The target is an RES domain-containing protein: MIVYRIGRTKFSKDISGEGARLHGGRWNHILTSCIYTSESRALAVLEYTVNVNIDDIPRSLSISTFEIPDTGIQELAIKGLPGNWKEAPAPSSTKDLGTKLLRSANSPIIKIPSAIIPREFNFILNPQHPNSEDFKILDVEDFVYDVRIKLI

The starting minibinder is: NLEEAEQKLLDAMADVIAKAAVLLEAQAKIQKKQINGEEPTEEDYKKLAEAQAEYAKSLREYEKRARRYMRALRRNGHHHMNDHELWSRFFHDQ

Computed backbone of the complex, before any changes:
């Protein structure tokens, strides 16, 4: 299956999850590696938009396209998530849960509802899972961010 | 200047990521052999040690560039950022 990530071009080929390991995210504490992806380019743009300050939007952005296995995906339902899972900034409850799942490594891929559009999905890739060698970057294309998205 | 310091920091961050990927590959090669009942070679362990050393070197260079960037920020009236704030500013995740 195909998933997408938007980011600074210099970091667009990251398959190690080192960036997320160093800064954390909604579903990982610092020191736990993962790669955040979205089911569509549009969702990836939206996720990037809510998590970036307008002054920090780089001049050089790329969309990375990943091919990942379509089997063995650990899917989380909303009913199993912490009650505050959509809170901004990201709560420790979601970081605790995601870190636990990544460290247990039951699946190389965790499918999670978007905190922004809960009927759409983000896919958290675990580079430390034995099957992570099945993750492939198919393409890295330049992306011109339309500033009207952030200014509306 | 601040723009030059920022570009050098970004280059060091990209190098950390690149070295982390090489380290991950070297670790995975050894793990794959062990799972398959194959003994890793002396060359496999040498490549792992080299990847570990290069990753550690990249972190030290990042720390130097981060300190220079933080000095340039203060000279331009901006507040201090810690490491996780620096990575969050330049490496955006959900």
């Amino acid at each position: 299956m195909i998933v997408y990530r938007i980011g600074r071009t210099k970091f667009s080929k990251d398959i190690s999850g080192e960036g997320a390991r160093l800064h954390g995210g909604r579903w990982n504490h610092i020191l736990t590696s993962c790669i955040y992806t979205s089911e569509s380019r549009a969702l990836a743009v939206l996720e990037y938009t809510v998590n970036v300050n307008i002054d920090d939007i780089p001049r050089s952005l790329s969309i990375s396209t990943f091919e990942i296995p379509d089997t063995g995906i650990q899917e989380l339902a909303i009913k199993g998530l912490p009650g505050n899972w959509k809170e901004a900034p990201a709560p420790s409850s979601t970081k605790d849960l995601g870190t636990k799942l990544l460290r247990s490594a039951n699946s190389p891929i965790i499918k999670i509802p978007s905190a922004i559009i809960p009927r759409e999905f983000n896919f958290i890739l675990n580079p430390q899972h034995p099957n992570s060698e099945d993750f492939k970057i198919l393409d890295v294309e330049d992306f011109v961010y339309d500033v009207r998205i952030k200014l509306i | 200047n601040l723009e030059e310091a920022e570009q050098k920091l970004l280059d060091a961050m990209a190098d950390v990521i690149a070295k982390a990927a090489v380290l991950l590959e070297a670790q995975a090669k050894i793990q794959k052999k062990q799972i398959n009942g194959e003994e890793p070679t002396e060359e496999d362990y040498k490549k792992l040690a080299e990847a570990q050393a290069e990753y550690a070197k990249s972190l030290r260079e990042y720390e130097k560039r981060a300190r220079r960037y933080m000095r340039a920020l203060r000279r331009n009236g901006h507040h201090h950022m810690n490491d996780h704030e620096l990575w969050s500013r330049f490496f955006h995740d959900q």

Every structure and binding outcome here comes from computational prediction, not measurement.

## Three tail positions

What does mutating the binder's Phe91 to Met, His92 to Leu and Asp93 to Ile do to affinity? It lowers predicted affinity, so the starting design remains the incumbent, our best so far. Ile93 cannot keep aspartate's salt bridge to target Arg5 or hydrogen bond to His23, and Met91 retains only target Phe11. Either loss could matter.

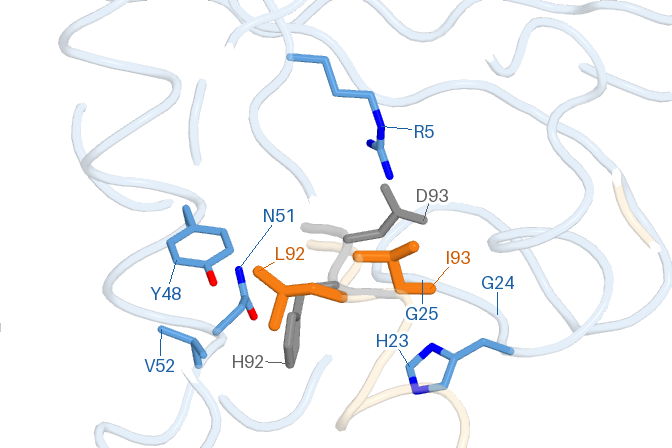
Binder Asp93 to Ile and His92 to Leu near target Arg5, His23 and Tyr48, with old side chains gray, new ones orange and target residues blue. These views use one predicted model apiece and draw its polar contacts as dashes; some don't hold up in repeat predictions, and the text doesn't count them.

## Early in helix 1

Would Glu3 to Gln with Leu10 to Trp be a step backward? Yes, a large one: no reliable complex is predicted. Gln3 lacks the charge that pairs with target Arg59, and tryptophan may be too bulky for leucine's place against target Arg8 and Lys10.

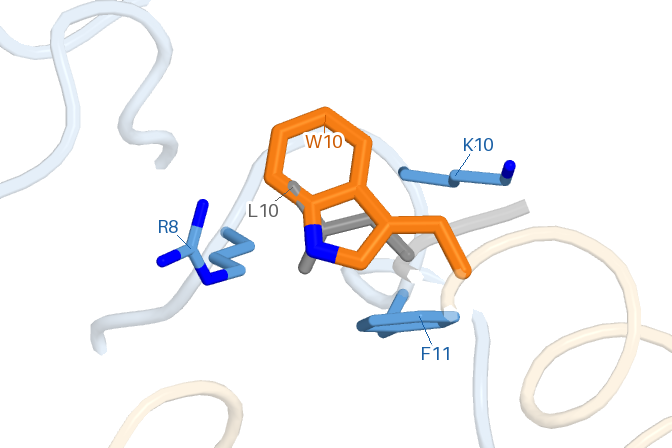
Leu10 to Trp beside target Arg8, Lys10 and Phe11.

## A charge on helix 3

Could Arg89 to Glu give the binder a tighter hold? No, the predicted hold is far looser, with no trustworthy pose. Arg89 only grazes target Asp56, but putting another negative charge there plausibly causes repulsion.

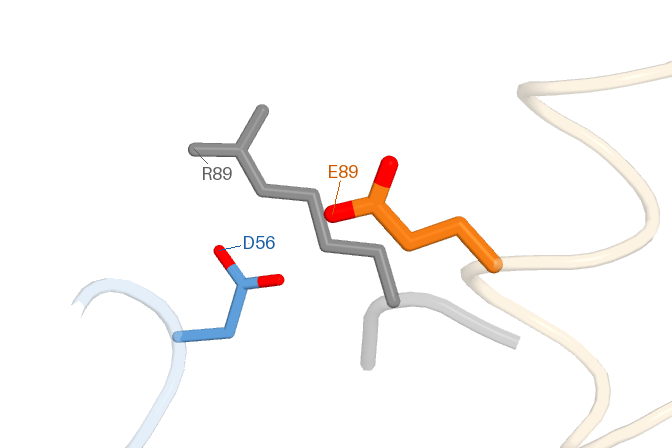
Arg89 to Glu near target Asp56, overlaid on the incumbent's pose.

## Positions 20 and 94

Do Ala20 to Asn and Gln94 to Arg give the target a stronger partner? No, a much weaker one is predicted, and its placement is uncertain. The incumbent's Ala20 rests against target Glu18, while its terminal Gln94 hydrogen-bonds to target Ser38 and Asn122. The replacements may fit these sites poorly.

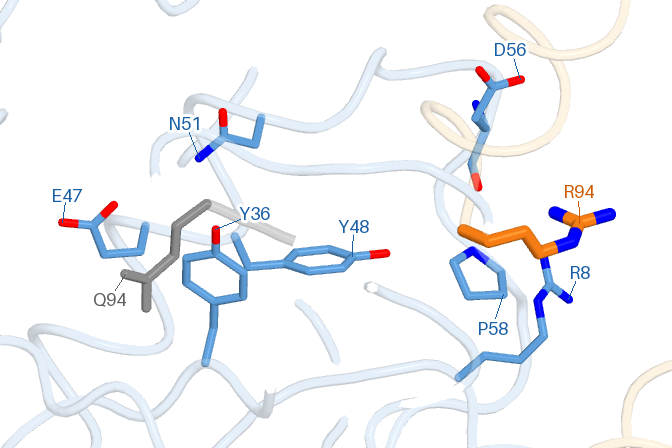
Gln94 to Arg near target Tyr36, Glu47 and Tyr48, overlaid on the incumbent's pose.

## An acid at position 24

Is the Leu24 to Glu candidate worse at binding than the incumbent? Yes, it is predicted to be worse. On helix 1, Leu24 lies against target Ser16, Pro127 and Gln128. Glutamate trades that coverage for a hydrogen bond to Gln128, and the binder shifts. New contacts elsewhere apparently fail to compensate.

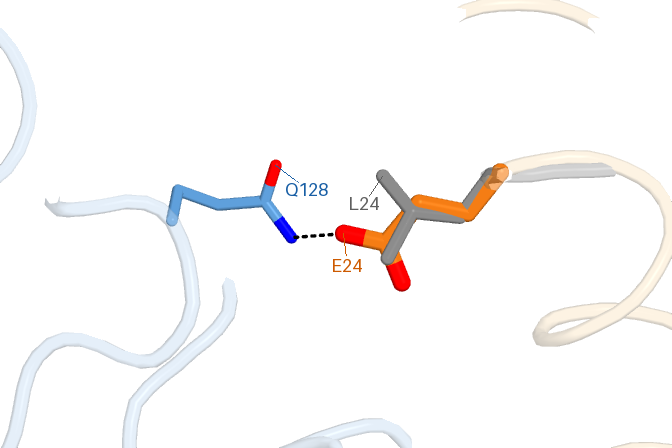
Leu24 to Glu beside target Gln128, with the old binder overlaid on the new pose.

## The middle of helix 1

What do Ile17 to Met and Glu25 to Lys do to affinity? They raise predicted affinity greatly, and this candidate becomes the incumbent. Met17 keeps isoleucine's contacts with target Phe11 and Asp14, leaves Glu18 and adds a backbone hydrogen bond with Ser16. Farther along, binder Gln31 and Lys32 now meet target Pro130. Flexible methionine may help the helix settle, but Lys25, despite having no stable target contact, could contribute too.

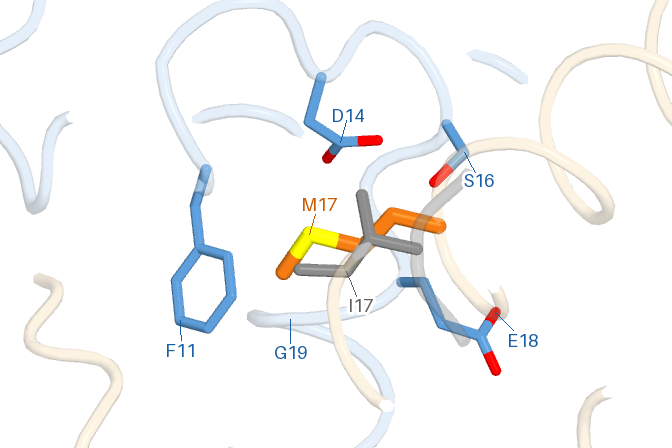
Ile17 to Met among target Phe11, Asp14, Ser16 and Glu18.

## Where helix 3 meets the tail

Would Arg89 to Asn, Phe90 to Gln and Phe91 to Ser set the binder back? Yes, predicted binding worsens sharply, leaving no dependable pose. The incumbent's Phe90 leans on target Arg8, and its Phe91 nestles among target Phe11, Gly19, Ala20 and His23. Smaller polar side chains probably cannot replace those rings.

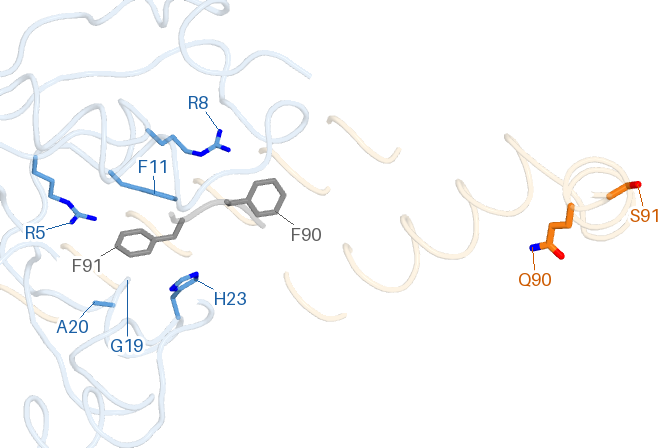
Phe91 to Ser and Phe90 to Gln near target Arg8, Phe11 and His23, overlaid on the incumbent's pose.

## Positions 14 and 35

Could Ala14 to Gly with Ile35 to Phe tighten the hold? No, the modelled hold loosens. Glycine removes the methyl group touching target Phe11 and may destabilize helix 1. Phe35 finds no lasting partner, whereas isoleucine at least brushes target Pro130.

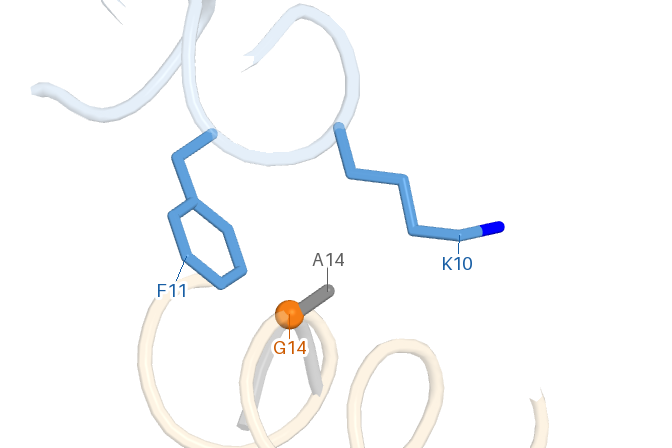
Ala14 to Gly beside target Lys10 and Phe11.

## Across helices 1 and 3

Do Met17 to Val, Gln31 to Ala and Glu85 to Arg make a stronger partner? No, a far weaker one is expected. Val17 still reaches target Phe11 and Asp14 but lacks the backbone hydrogen bond with Ser16, and Ala31 loses target Pro130. Binder position 85 has no consistent target contact either way. Valine's poorer fit in helices may add to the cost.

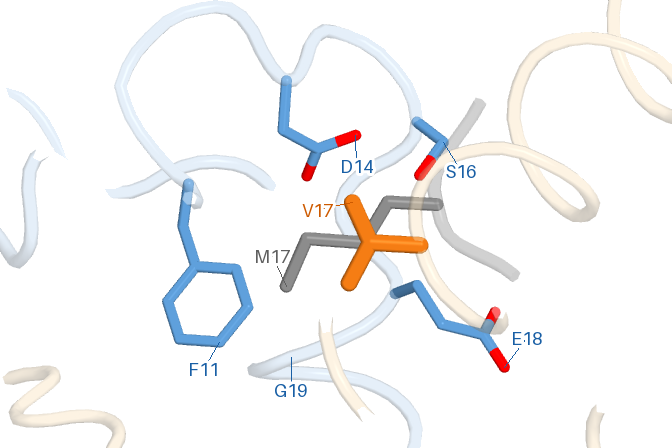
Met17 to Val among target Phe11, Asp14, Ser16 and Glu18.

## Positions 17, 55 and 94

Is a candidate with Met17 to Phe, Tyr55 to Lys and Gln94 to Thr worse than the incumbent? Yes, its computed binding is weaker. Phe17 loses the hydrogen bond with target Ser16. On helix 2, Lys55 replaces tyrosine's hydrogen bond to target Glu18 with a salt bridge, but nearby target Arg21 may repel it. Thr94 keeps only target Glu47 from glutamine's network.

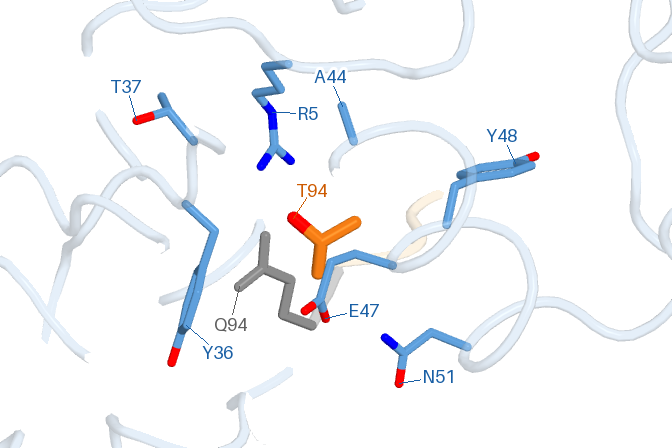
Gln94 to Thr near target Tyr36, Thr37 and Glu47.

## Along helix 1

What happens to affinity with Gln7 to Tyr, Leu10 to Phe and Leu24 to Met? Predicted affinity falls steeply, and no convincing pose emerges. The incumbent's Leu10 fits against target Arg8 and Phe11, with its Gln7 skimming target Lys10. Rings might crowd this patch, though the mutation at 24 could also be responsible.

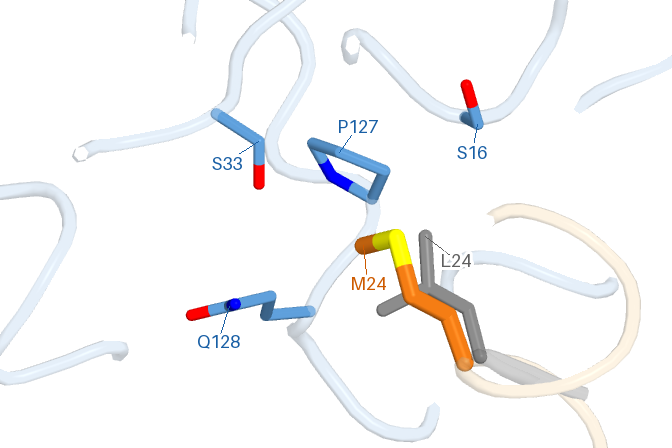
Leu24 to Met near target Ser16, Pro127 and Gln128, overlaid on the incumbent's pose.

## Helix 1 and the terminus

Would Gln7 to Glu, Leu24 to Asn and Gln94 to Phe be a step backward? No, a predicted step forward, and all three carry into the new incumbent. Glu7 forms a salt bridge with target Lys10, and Asn24 exchanges leucine's packing for a hydrogen bond to the backbone of target Ser16. Phe94 gives up glutamine's side-chain hydrogen bonds but keeps the backbone bond to target Arg26, laying its ring against Tyr36, Thr37, Glu47 and Asn122. No single mutation can claim the gain.

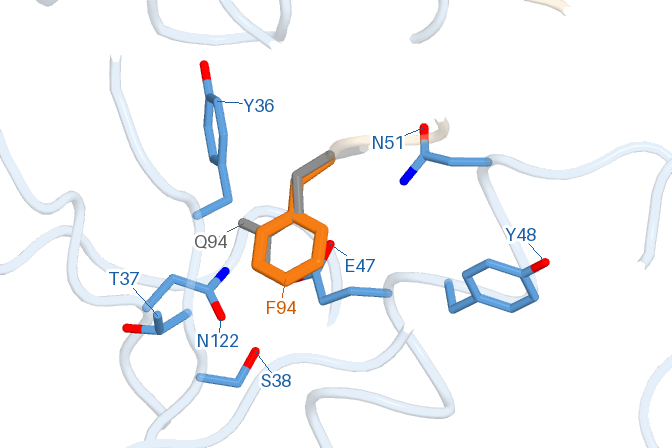
Gln94 to Phe among target Tyr36, Thr37, Glu47 and Asn122.

## Positions 17 and 55

Could Met17 to Gln with Tyr55 to Phe give a tighter grip? No, a looser one is predicted. Gln17 stays against target Phe11 and Asp14 but loses the hydrogen bond with Ser16. Phe55 still touches target Glu18 but has no hydroxyl to bond with it. Both losses may count.

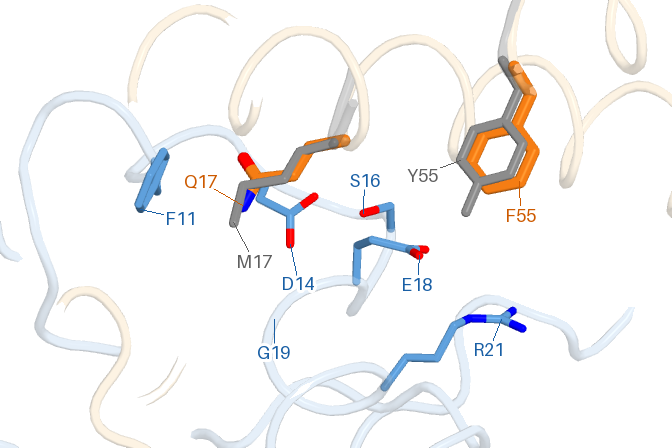
Met17 to Gln and Tyr55 to Phe near target Phe11, Ser16 and Glu18.

## Three polar replacements

Do Met17 to Asn, Phe90 to Asp and Asp93 to Ser offer the target a stronger partner? No, the modelled partner is weaker and docks differently. Asp90 gains a salt bridge to target Arg8, but Ser93 forfeits the one to target Arg5, and Asn17 leaves target Phe11 behind. The new pairing seems insufficient to offset those losses.

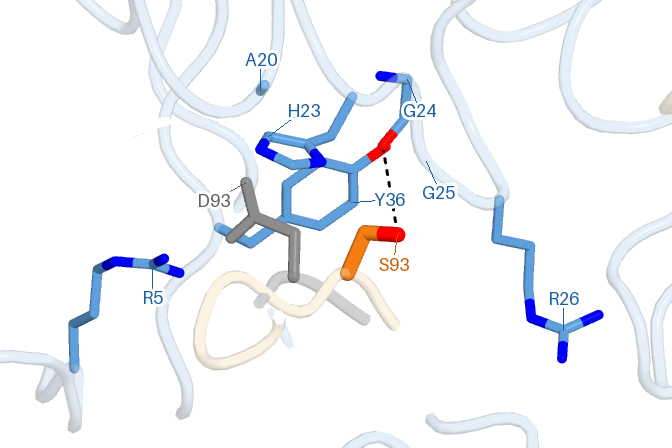
Asp93 to Ser near target Arg5, Gly24 and Tyr36.

## Position 62 on helix 2

Is the Tyr62 to Leu candidate worse at binding than the incumbent? No, it is predicted to be better, and it takes over. Tyr62 has no persistent target contact, and Leu62 only grazes target Leu22. Elsewhere, binder Lys32 and Arg89 gain salt bridges to target Glu133 and Asp56, respectively, while Met17 loses its bond with target Ser16. The local contacts do not explain the gain.

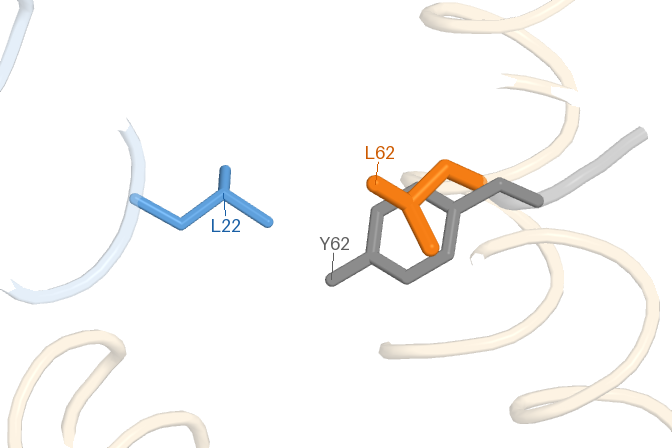
Tyr62 to Leu beside target Leu22.

## What this target wants

The best design overall carries Glu7, Met17, Asn24, Lys25, Leu62 and Phe94, and is predicted to bind far better than the start: NLEEAEEKLLDAMADVMAKAAVLNKAQAKIQKKQINGEEPTEEDYKKLAEAQAEYAKSLRELEKRARRYMRALRRNGHHHMNDHELWSRFFHDF

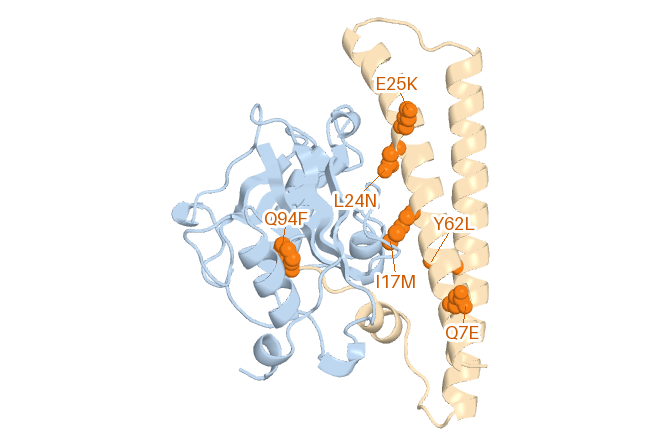
The final complex, with the target pale blue, the binder pale orange and side chains that differ from the start as orange spheres.

Although most mutations come in groups, the predictions favor a recognizable pattern. On helix 1, nonpolar Leu10, Met13 and Met17 gather around target Phe11, while binder Gln31 and Lys32 meet target Pro130. On helix 2, Tyr55 offers a hydroxyl to target Glu18, and leucine is preferred to tyrosine at 62. Toward the tail, aromatic Trp87 and Phe91 cover target Leu22 and His23, and Phe94 lies against target Tyr36. Complementary charges complete the interface: binder Asp11, Lys32, Arg89 and Asp93 pair with target Lys10, Glu133, Asp56 and Arg5, respectively.

The predictions most directly disfavor glutamate at binder positions 24 and 89. More tentatively, they argue against large rings at 10, glycine at 14, replacing Met17 or Tyr55, and removing the rings at 90 and 91 or the negative charge at 93.